# Reshaping a nanobody against a Marinomonas DUF2384 protein

The target is a DUF2384 domain-containing protein from Marinomonas, possibly just one domain of it. The site is largely helical, with hydrophobic side chains bordered by polar and charged ones.

Target sequence: MNDKSTKENASNLPADKIIATVVLWLDEQCPHERWDLSDEQMCVLLGGITVSTWNQWKETARINDSLQVDQETIDTLAMLVSIYKMIHLSSPTGFKYDFFKKPIDHPTFNGKSAREFMLENPSLDDFPLCQDSCRLICYYK

Starting nanobody: QVQLQESGGGLVQAGGSLRLSCAASGSISSINFMTWYRQAPGKQREWVATMFGGGVTFYASSVEGRFTLSRDNAKNTVYLQMNSLKPEDTAVYYCNLYYRGTDYWGQGTQVTVSS

Structure prediction before any mutation:
Amino acid sequence: MNDKSTKENASNLPADKIIATVVLWLDEQCPHERWDLSDEQMCVLLGGITVSTWNQWKETARINDSLQVDQETIDTLAMLVSIYKMIHLSSPTGFKYDFFKKPIDHPTFNGKSAREFMLENPSLDDFPLCQDSCRLICYYK
Amino acid sequence: QVQLQESGGGLVQAGGSLRLSCAASGSISSINFMTWYRQAPGKQREWVATMFGGGVTFYASSVEGRFTLSRDNAKNTVYLQMNSLKPEDTAVYYCNLYYRGTDYWGQGTQVTVSS
């Protein structure tokens, strides 16, 4: 996976490997000191999949270094990763996970954290609102 | 029916910079999986960089630190900023969108780096 990915993999493989990498990376964000998401909560964010499906994705990604999912899942993964990156790029060093979990005084969040907002509004229609609101908040901090 | 249009290629001296653009149009709801490939004459097509969503980028080791992806959501366009160009970066650069199980390709744009 790391950089160059081998020469024989330069054709079609990056898509499936990137999806596998993103799934395993999201799992790494779940611990309490990071995003603090249970498997059930991650499943909510991923469009209401089952914990069994989530576990199967992680297992497939670990073993095969490759994973295929449908387009709606790709779009959801992309949005979650984009929110993470916006928060990380905008957060002070050492506080990047705090912003995701801390209450926010902003009309979009109404005193809830980005984490709480997304868990209560787990759709591709609402995630862009969360991302845009996080961007604005980070600019004014 | 998805169409991709690359632009920004050209001739540049070693150490120079170019910015490639890939604009997507047609019946698509997202451009969350855009990839740049390149192909030099007589060689196999090589993966260069992938943008996943608006925030995460992956780079081949040969270009990491020199090439940077970015996007303009309003224009459905992904950019590849290529700095510190080397003669071995000479190739036709192709934009790819992976969408609904299908790879869509642009026509390619030539990048030539003279020493």
């Amino acid at each position: 996976m790391n950089d160059k990915s081998t020469k024989e993999n330069a054709s079609n493989l990056p898509a499936d490997k990137i999806i596998a990498t993103v799934v395993l990376w999201l799992d790494e964000q779940c611990p309490h000191e990071r995003w603090d998401l249970s498997d059930e909560q991650m499943c909510v964010l991923l469009g209401g999949i089952t914990v069994s499906t989530w576990n199967q994705w992680k297992e497939t990604a670990r073993i095969n270094d490759s994973l295929q999912v449908d387009q709606e899942t790709i779009d959801t993964l992309a949005m979650l990763v984009s929110i993470y990156k916006m928060i990380h790029l905008s957060s002070p060093t050492g506080f990047k996970y705090d912003f995701f979990k801390k209450p926010i005084d902003h009309p979009t969040f109404n005193g809830k954290s980005a984490r709480e907002f997304m868990l209560e509004n787990p759709s591709l229609d609402d995630f862009p609102l969360c991302q845009d609101s996080c961007r604005l908040i980070c600019y004014y901090k | 029916q998805v169409q991709l249009q690359e632009s920004g290629g050209g001739l540049v001296q070693a150490g120079g910079s170019l910015r490639l653009s890939c604009a997507a149009s047609g019946s698509i709801s997202s451009i969350n999986f855009m990839t740049w490939y390149r192909q030099a004459p007589g060689k196999q097509r090589e993966w260069v960089a992938t943008m996943f969503g608006g925030g995460v980028t992956f780079y081949a080791s040969s270009v990491e630190g020199r090439f940077t992806l970015s996007r303009d959501n309003a224009k459905n366009t992904v950019y590849l900023q290529m700095n510190s160009l080397k003669p071995e970066d000479t190739a036709v650069y192709y934009c790819n969108l992976y969408y609904r199980g299908t790879d869509y390709w642009g026509q390619g744009t030539q990048v030539t780096v003279s020493s």

The binder is a 115-residue nanobody, numbered sequentially rather than by an antibody scheme. Its three binding loops, CDR1, CDR2 and CDR3, all touch the target at the outset. Every structure and outcome here is a computed prediction, untested by experiment. Each mutant is made from the best design so far and compared with it.

## G54H and G55F

What happens when two neighboring CDR2 glycines gain rings?

Result: Predicted binding is stronger, and both replacements are kept. H54 preserves the glycine's backbone hydrogen bond to target S82. F55 gives up a backbone hydrogen bond to target K85 but lies against S82, K85 and M86, and the pose shifts. The added nonpolar contact plausibly helps, though neither replacement is tested alone.

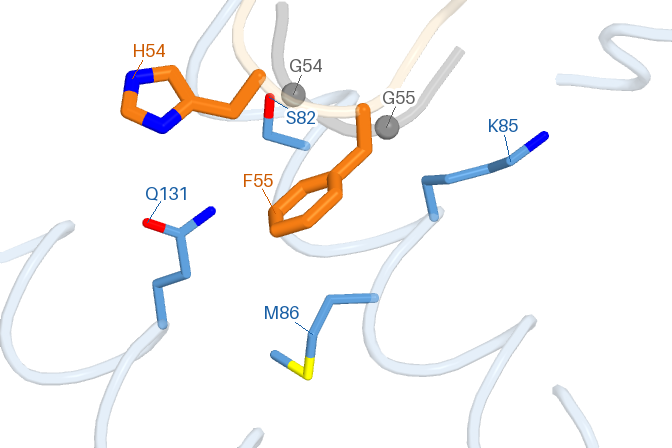
G54H and G55F near target S82, K85 and M86, with old side chains gray, new ones orange and target residues blue. Throughout, dashed lines are the polar contacts of just the one model drawn; some don't hold up in repeat predictions, and the text doesn't count them.

## N32Y

How does tyrosine fare in place of this CDR1 asparagine?

Result: The mutant scores far below the best design so far and is dropped. N32 hydrogen-bonds to target D75 and rests against A78. With Y32, no reliable pose emerges. Losing that bond may matter in this setting, but there are no new contacts to check the idea against.

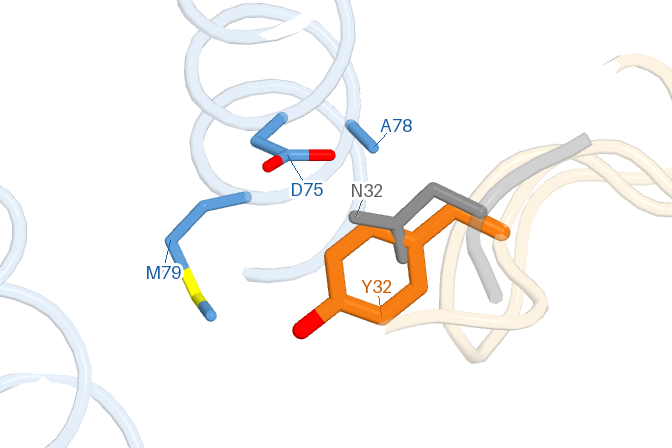
N32Y beside target D75, A78 and M79.

## N32H and F52Y

What follows from histidine at CDR1 position 32 and an added hydroxyl at CDR2 position 52?

Result: The pair is predicted to bind more weakly, so neither stays. H32 retains the hydrogen bond to target D75. Y52 keeps the phenylalanine's contacts with target I18, V22, L77 and A78, adds I19, and hydrogen-bonds to the backbone of I74 and A78. These contacts do not explain the decline, although burying a hydroxyl among hydrophobic residues may cost more than its bonds repay.

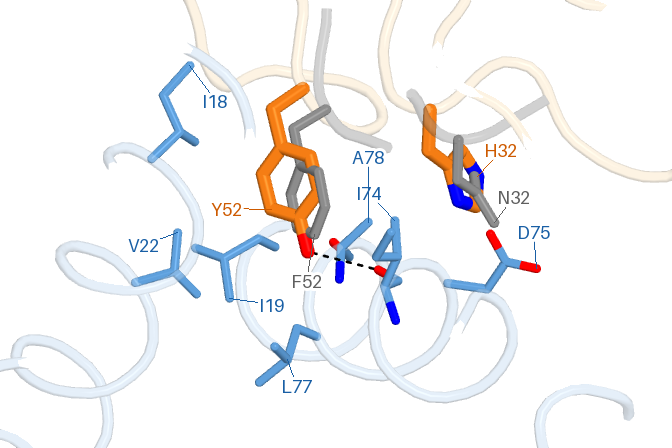
N32H and F52Y among target I18, V22, I74, D75, L77 and A78.

## V56F

What does a larger hydrophobic side chain do at CDR2 position 56?

Result: This mutant scores above the best design so far and takes its place. Valine reaches only target V81, whereas phenylalanine also meets V22 and W25. Nearby, binder F58 gains contact with target T21. The ring probably covers hydrophobic surface that valine is too short to reach.

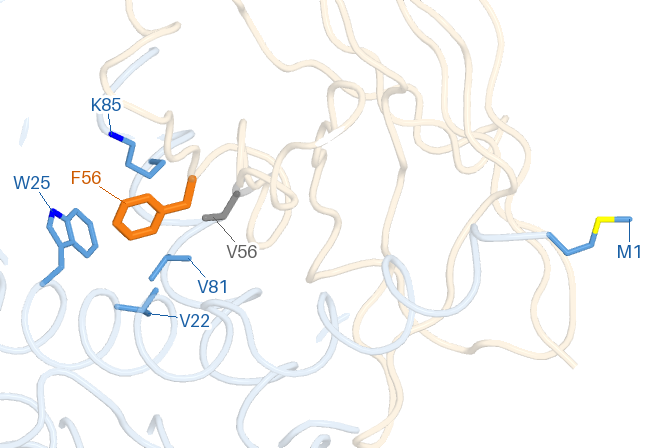
V56F with target V22, W25 and V81.

## F52V and D103N

How does the design respond to a smaller CDR2 residue and one less negative charge in CDR3?

Result: Predicted binding is far weaker, and both replacements are discarded. F52 sits among target I18, V22, I74, L77, A78 and V81, of which valine keeps only A78. N103 touches target L13, where D103 has no lasting contact. Emptying the hydrophobic pocket is the likelier cause, though the two effects are not separated.

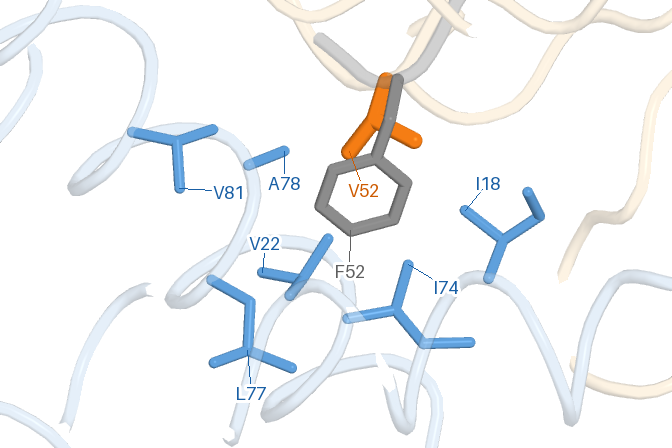
F52V amid target I18, V22, I74, L77, A78 and V81.

## R100K

Does it matter which positive side chain occupies CDR3 position 100?

Result: The mutant scores about level with the best design so far, and R100 stays. Both residues lean on target Q71 and hydrogen-bond to it through their backbone. That bond needs no particular side chain, which may explain the tie.

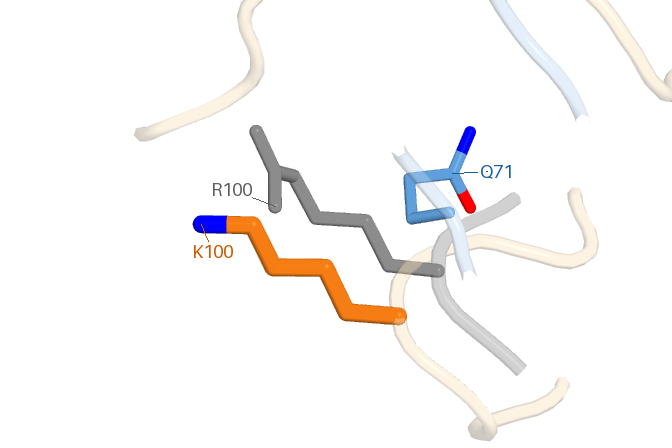
R100K next to target Q71.

## F33R and F58M

What if arginine replaces a CDR1 phenylalanine and methionine replaces one in CDR2?

Result: The mutant is predicted to bind much more weakly and is set aside. R33 keeps target A15 but loses I18 and I19, while M58 keeps I18 but loses T21. The pose shifts, with binder F52 gaining target I19 and binder Y98 leaving A15. Reduced cover of this largely nonpolar stretch is a reasonable explanation, and either replacement could contribute.

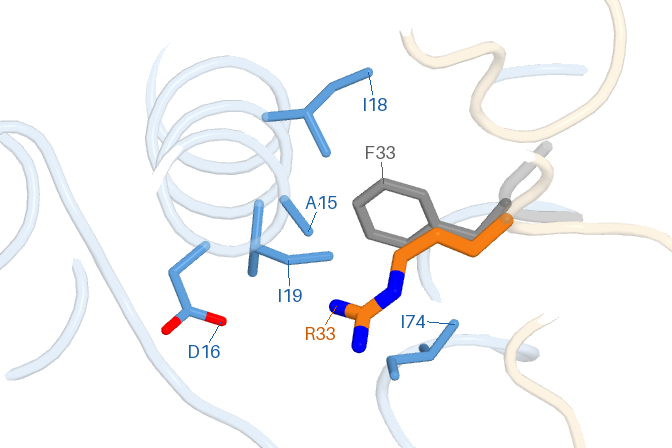
F33R near target A15, D16, I18 and I19.

## F52I and F55Q

How do a branched side chain and an amide compare with two CDR2 rings?

Result: They score far below the best design so far, so both phenylalanines remain. The model cannot place this mutant with confidence. Isoleucine may fill F52's pocket poorly, and glutamine offers less nonpolar surface than F55 presents to target S82, K85 and M86. Their separate costs are unknown.

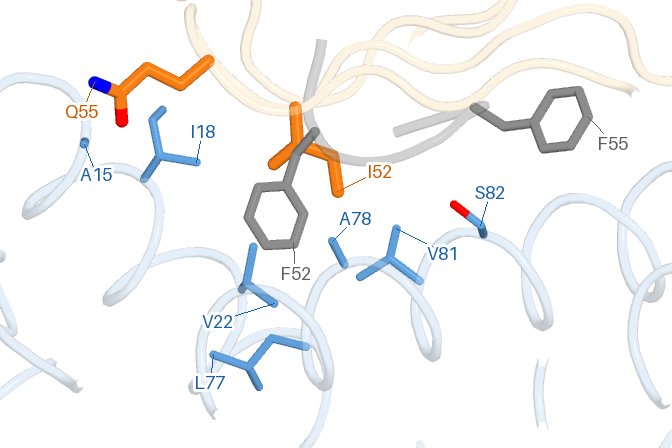
F52I and F55Q with target I18, V22, L77, A78, V81 and S82.

## F52R and Y98W

What comes of a charge at CDR2 position 52 and a larger ring at CDR3 position 98?

Result: Predicted binding is much weaker, and the pair is rejected. No dependable pose is found. Arginine would bring a charge into F52's hydrophobic pocket, which is probably costly. Tryptophan might also disturb Y98's fit against target A15 and I74.

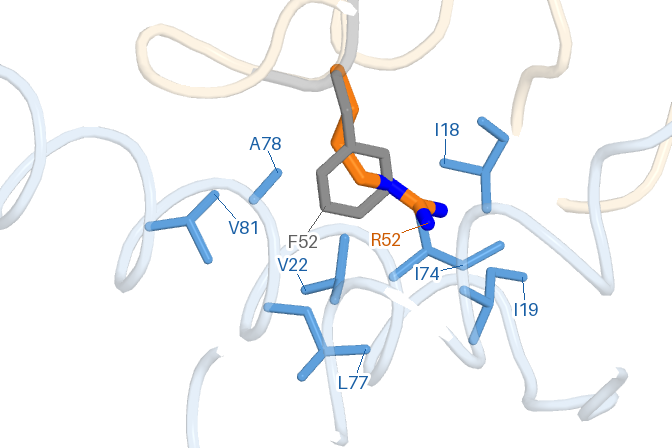
F52R laid onto the earlier design's pose, among target I18, V22, I74, L77, A78 and V81.

## F55E

What is the effect of glutamate at CDR2 position 55?

Result: This mutant is predicted to bind more weakly, and F55 is retained. E55 still touches target K85 but loses S82 and M86. Although opposite charges are now close, no salt bridge appears. This single replacement suggests that the ring's broad surface is worth more here than a complementary charge.

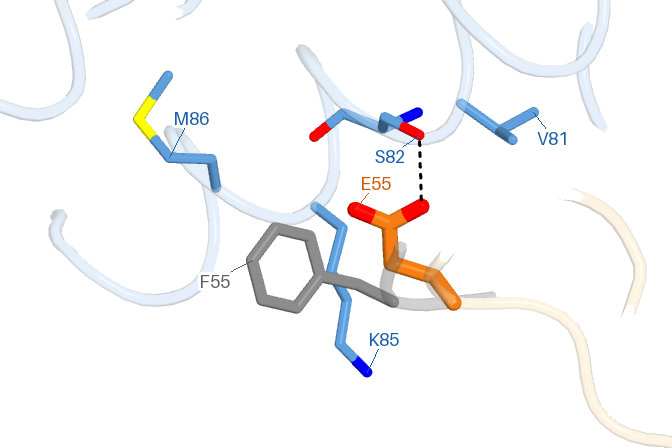
F55E beside target V81, S82, K85 and M86.

## N32E and G101L

How does an acid in CDR1 combine with a leucine in CDR3?

Result: The combination scores far below the best design so far and is abandoned. Its pose is too uncertain to interpret. Glutamate could be repelled by target D75, the hydrogen-bond partner of N32. Leucine could also restrict the loop at G101, which only grazes target Q71.

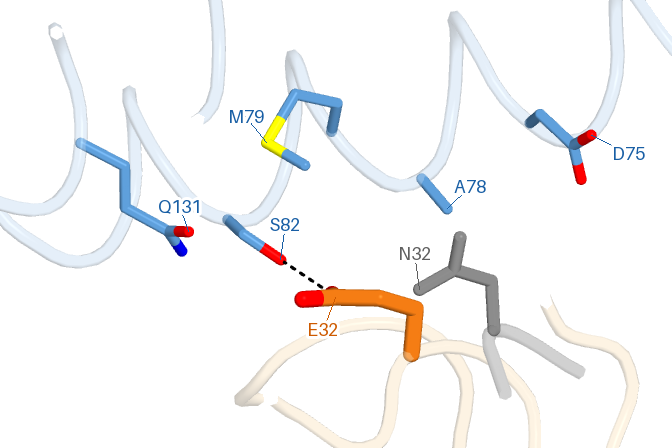
N32E near target D75, A78, M79 and S82.

## Y99K

What happens when lysine replaces a CDR3 tyrosine?

Result: Predicted binding is weaker, so Y99 stays. Tyrosine lies against target Q71, while lysine finds no stable partner. Elsewhere, binder S30 loses its hydrogen bond to target D75, F52 leaves target V81, and Y98 leaves target A15. Binder F52 and F55 gain target I19 and L89, respectively, apparently without compensating. The tyrosine may help steady the wider interface.

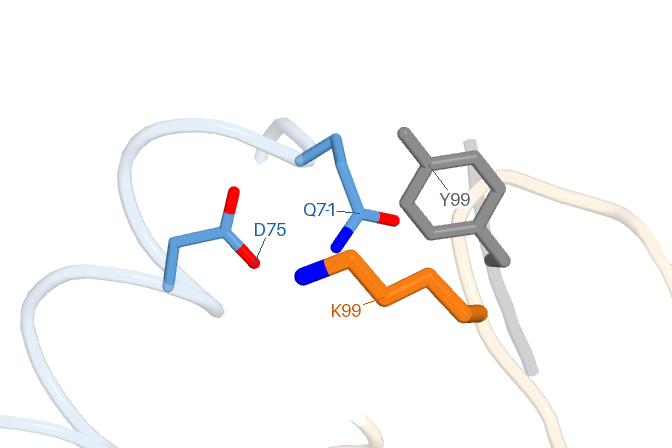
Y99K with target Q71 and D75.

## N32Y and Y98R

How does tyrosine at CDR1 position 32 fare alongside arginine at CDR3 position 98?

Result: The mutant is predicted to bind more tightly, and both replacements carry forward. Y32 loses the hydrogen bond to target D75 and only brushes A78. R98 meets target Q71 instead of A15 and I74. The pose shifts: binder F52 gains target I19, and F55 gains target W25 and V81. Binder S30 loses its bond to D75, and F33 leaves target A15 and I18.

N32Y alone scores far lower earlier, so its effect seems to depend on its surroundings. The new pose may accommodate it, but V56F has also arrived since then, and Y98R cannot take sole credit.

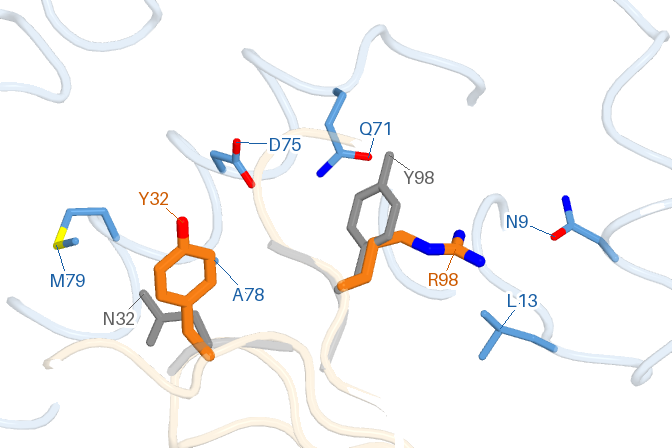
N32Y and Y98R near target Q71, D75, A78 and M79, with the old binder laid onto the new pose.

## Y32R and H54G

What if CDR1 position 32 becomes arginine while CDR2 position 54 returns to glycine?

Result: This pair scores above the best design so far and is adopted. R32 lies along target A78, M79 and S82, where tyrosine hardly makes contact. H54 only skims target S82, K85 and Q131, and glycine just grazes K85. Binder F55 loses target Y84, and binder R100 loses target L124. Arginine's long, flexible chain plausibly follows the helix better while little is sacrificed at 54, though neither change is isolated.

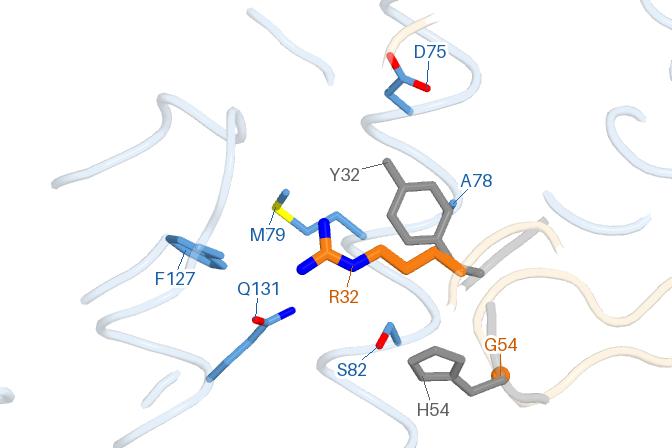
Y32R and H54G with target A78, M79, S82 and Q131.

## F52L and G53P

How does CDR2 respond to leucine followed by proline?

Result: Predicted binding is far weaker, and neither replacement is kept. No trustworthy pose results. Leucine lacks the flat ring that spans target I18, I19, V22, I74, L77 and A78. Proline may also distort the loop at G53, which lightly touches target A78, V81 and S82.

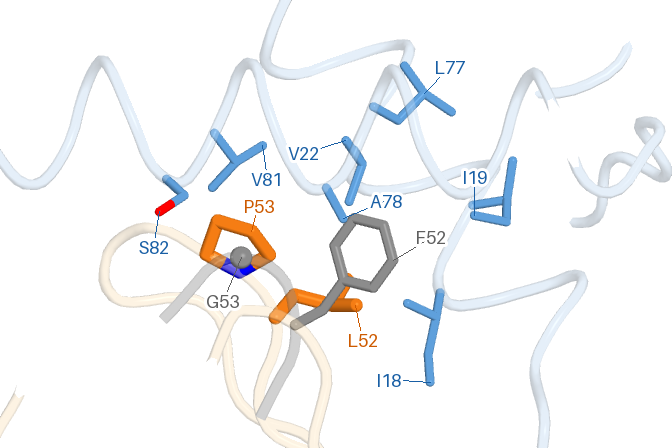
F52L and G53P laid onto the earlier design's pose, near target I18, V22, L77, A78, V81 and S82.

## The final design

The best design overall is the Y32R and H54G mutant. It differs from the start by N32R, G55F, V56F and Y98R, scores far above it, and has a confidently predicted interface.

Final nanobody: QVQLQESGGGLVQAGGSLRLSCAASGSISSIRFMTWYRQAPGKQREWVATMFGGFFTFYASSVEGRFTLSRDNAKNTVYLQMNSLKPEDTAVYYCNLRYRGTDYWGQGTQVTVSS

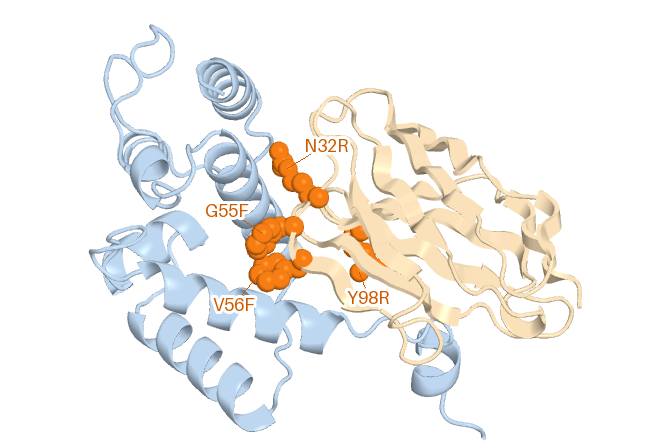
The final complex, with the target pale blue, the binder pale orange and side chains that differ from the start as orange spheres.

## What this target wants

The predictions favor an aromatic CDR2 spread over the target's hydrophobic helical surface. Binder F52 fills the pocket of target I18, I19, V22, I74, L77 and A78. Every mutant that replaces it scores lower, although each carries a second replacement. Single replacements support phenylalanine at 56, against target T21, V22, W25 and V81, and at 55, against V81 and K85. Binder T50 and F58 add cover over target I18.

Around this core, the final pose favors a long arginine at 32, along target A78, M79 and S82, with F33 against target L13 and I74. Framework Y37 meets target S11, and W47 lies along target N12, L13 and P14 with a backbone hydrogen bond to S11, though no mutant probes these framework positions. Glycine suffices at 54, and arginine and lysine score alike at 100 where compared.

The predictions argue against shrinking or charging the side chain at 52, placing an acid at 55, putting lysine at 99, or removing the rings at 33 and 58 together. Position 32 is best judged together with its neighbors and the pose they produce.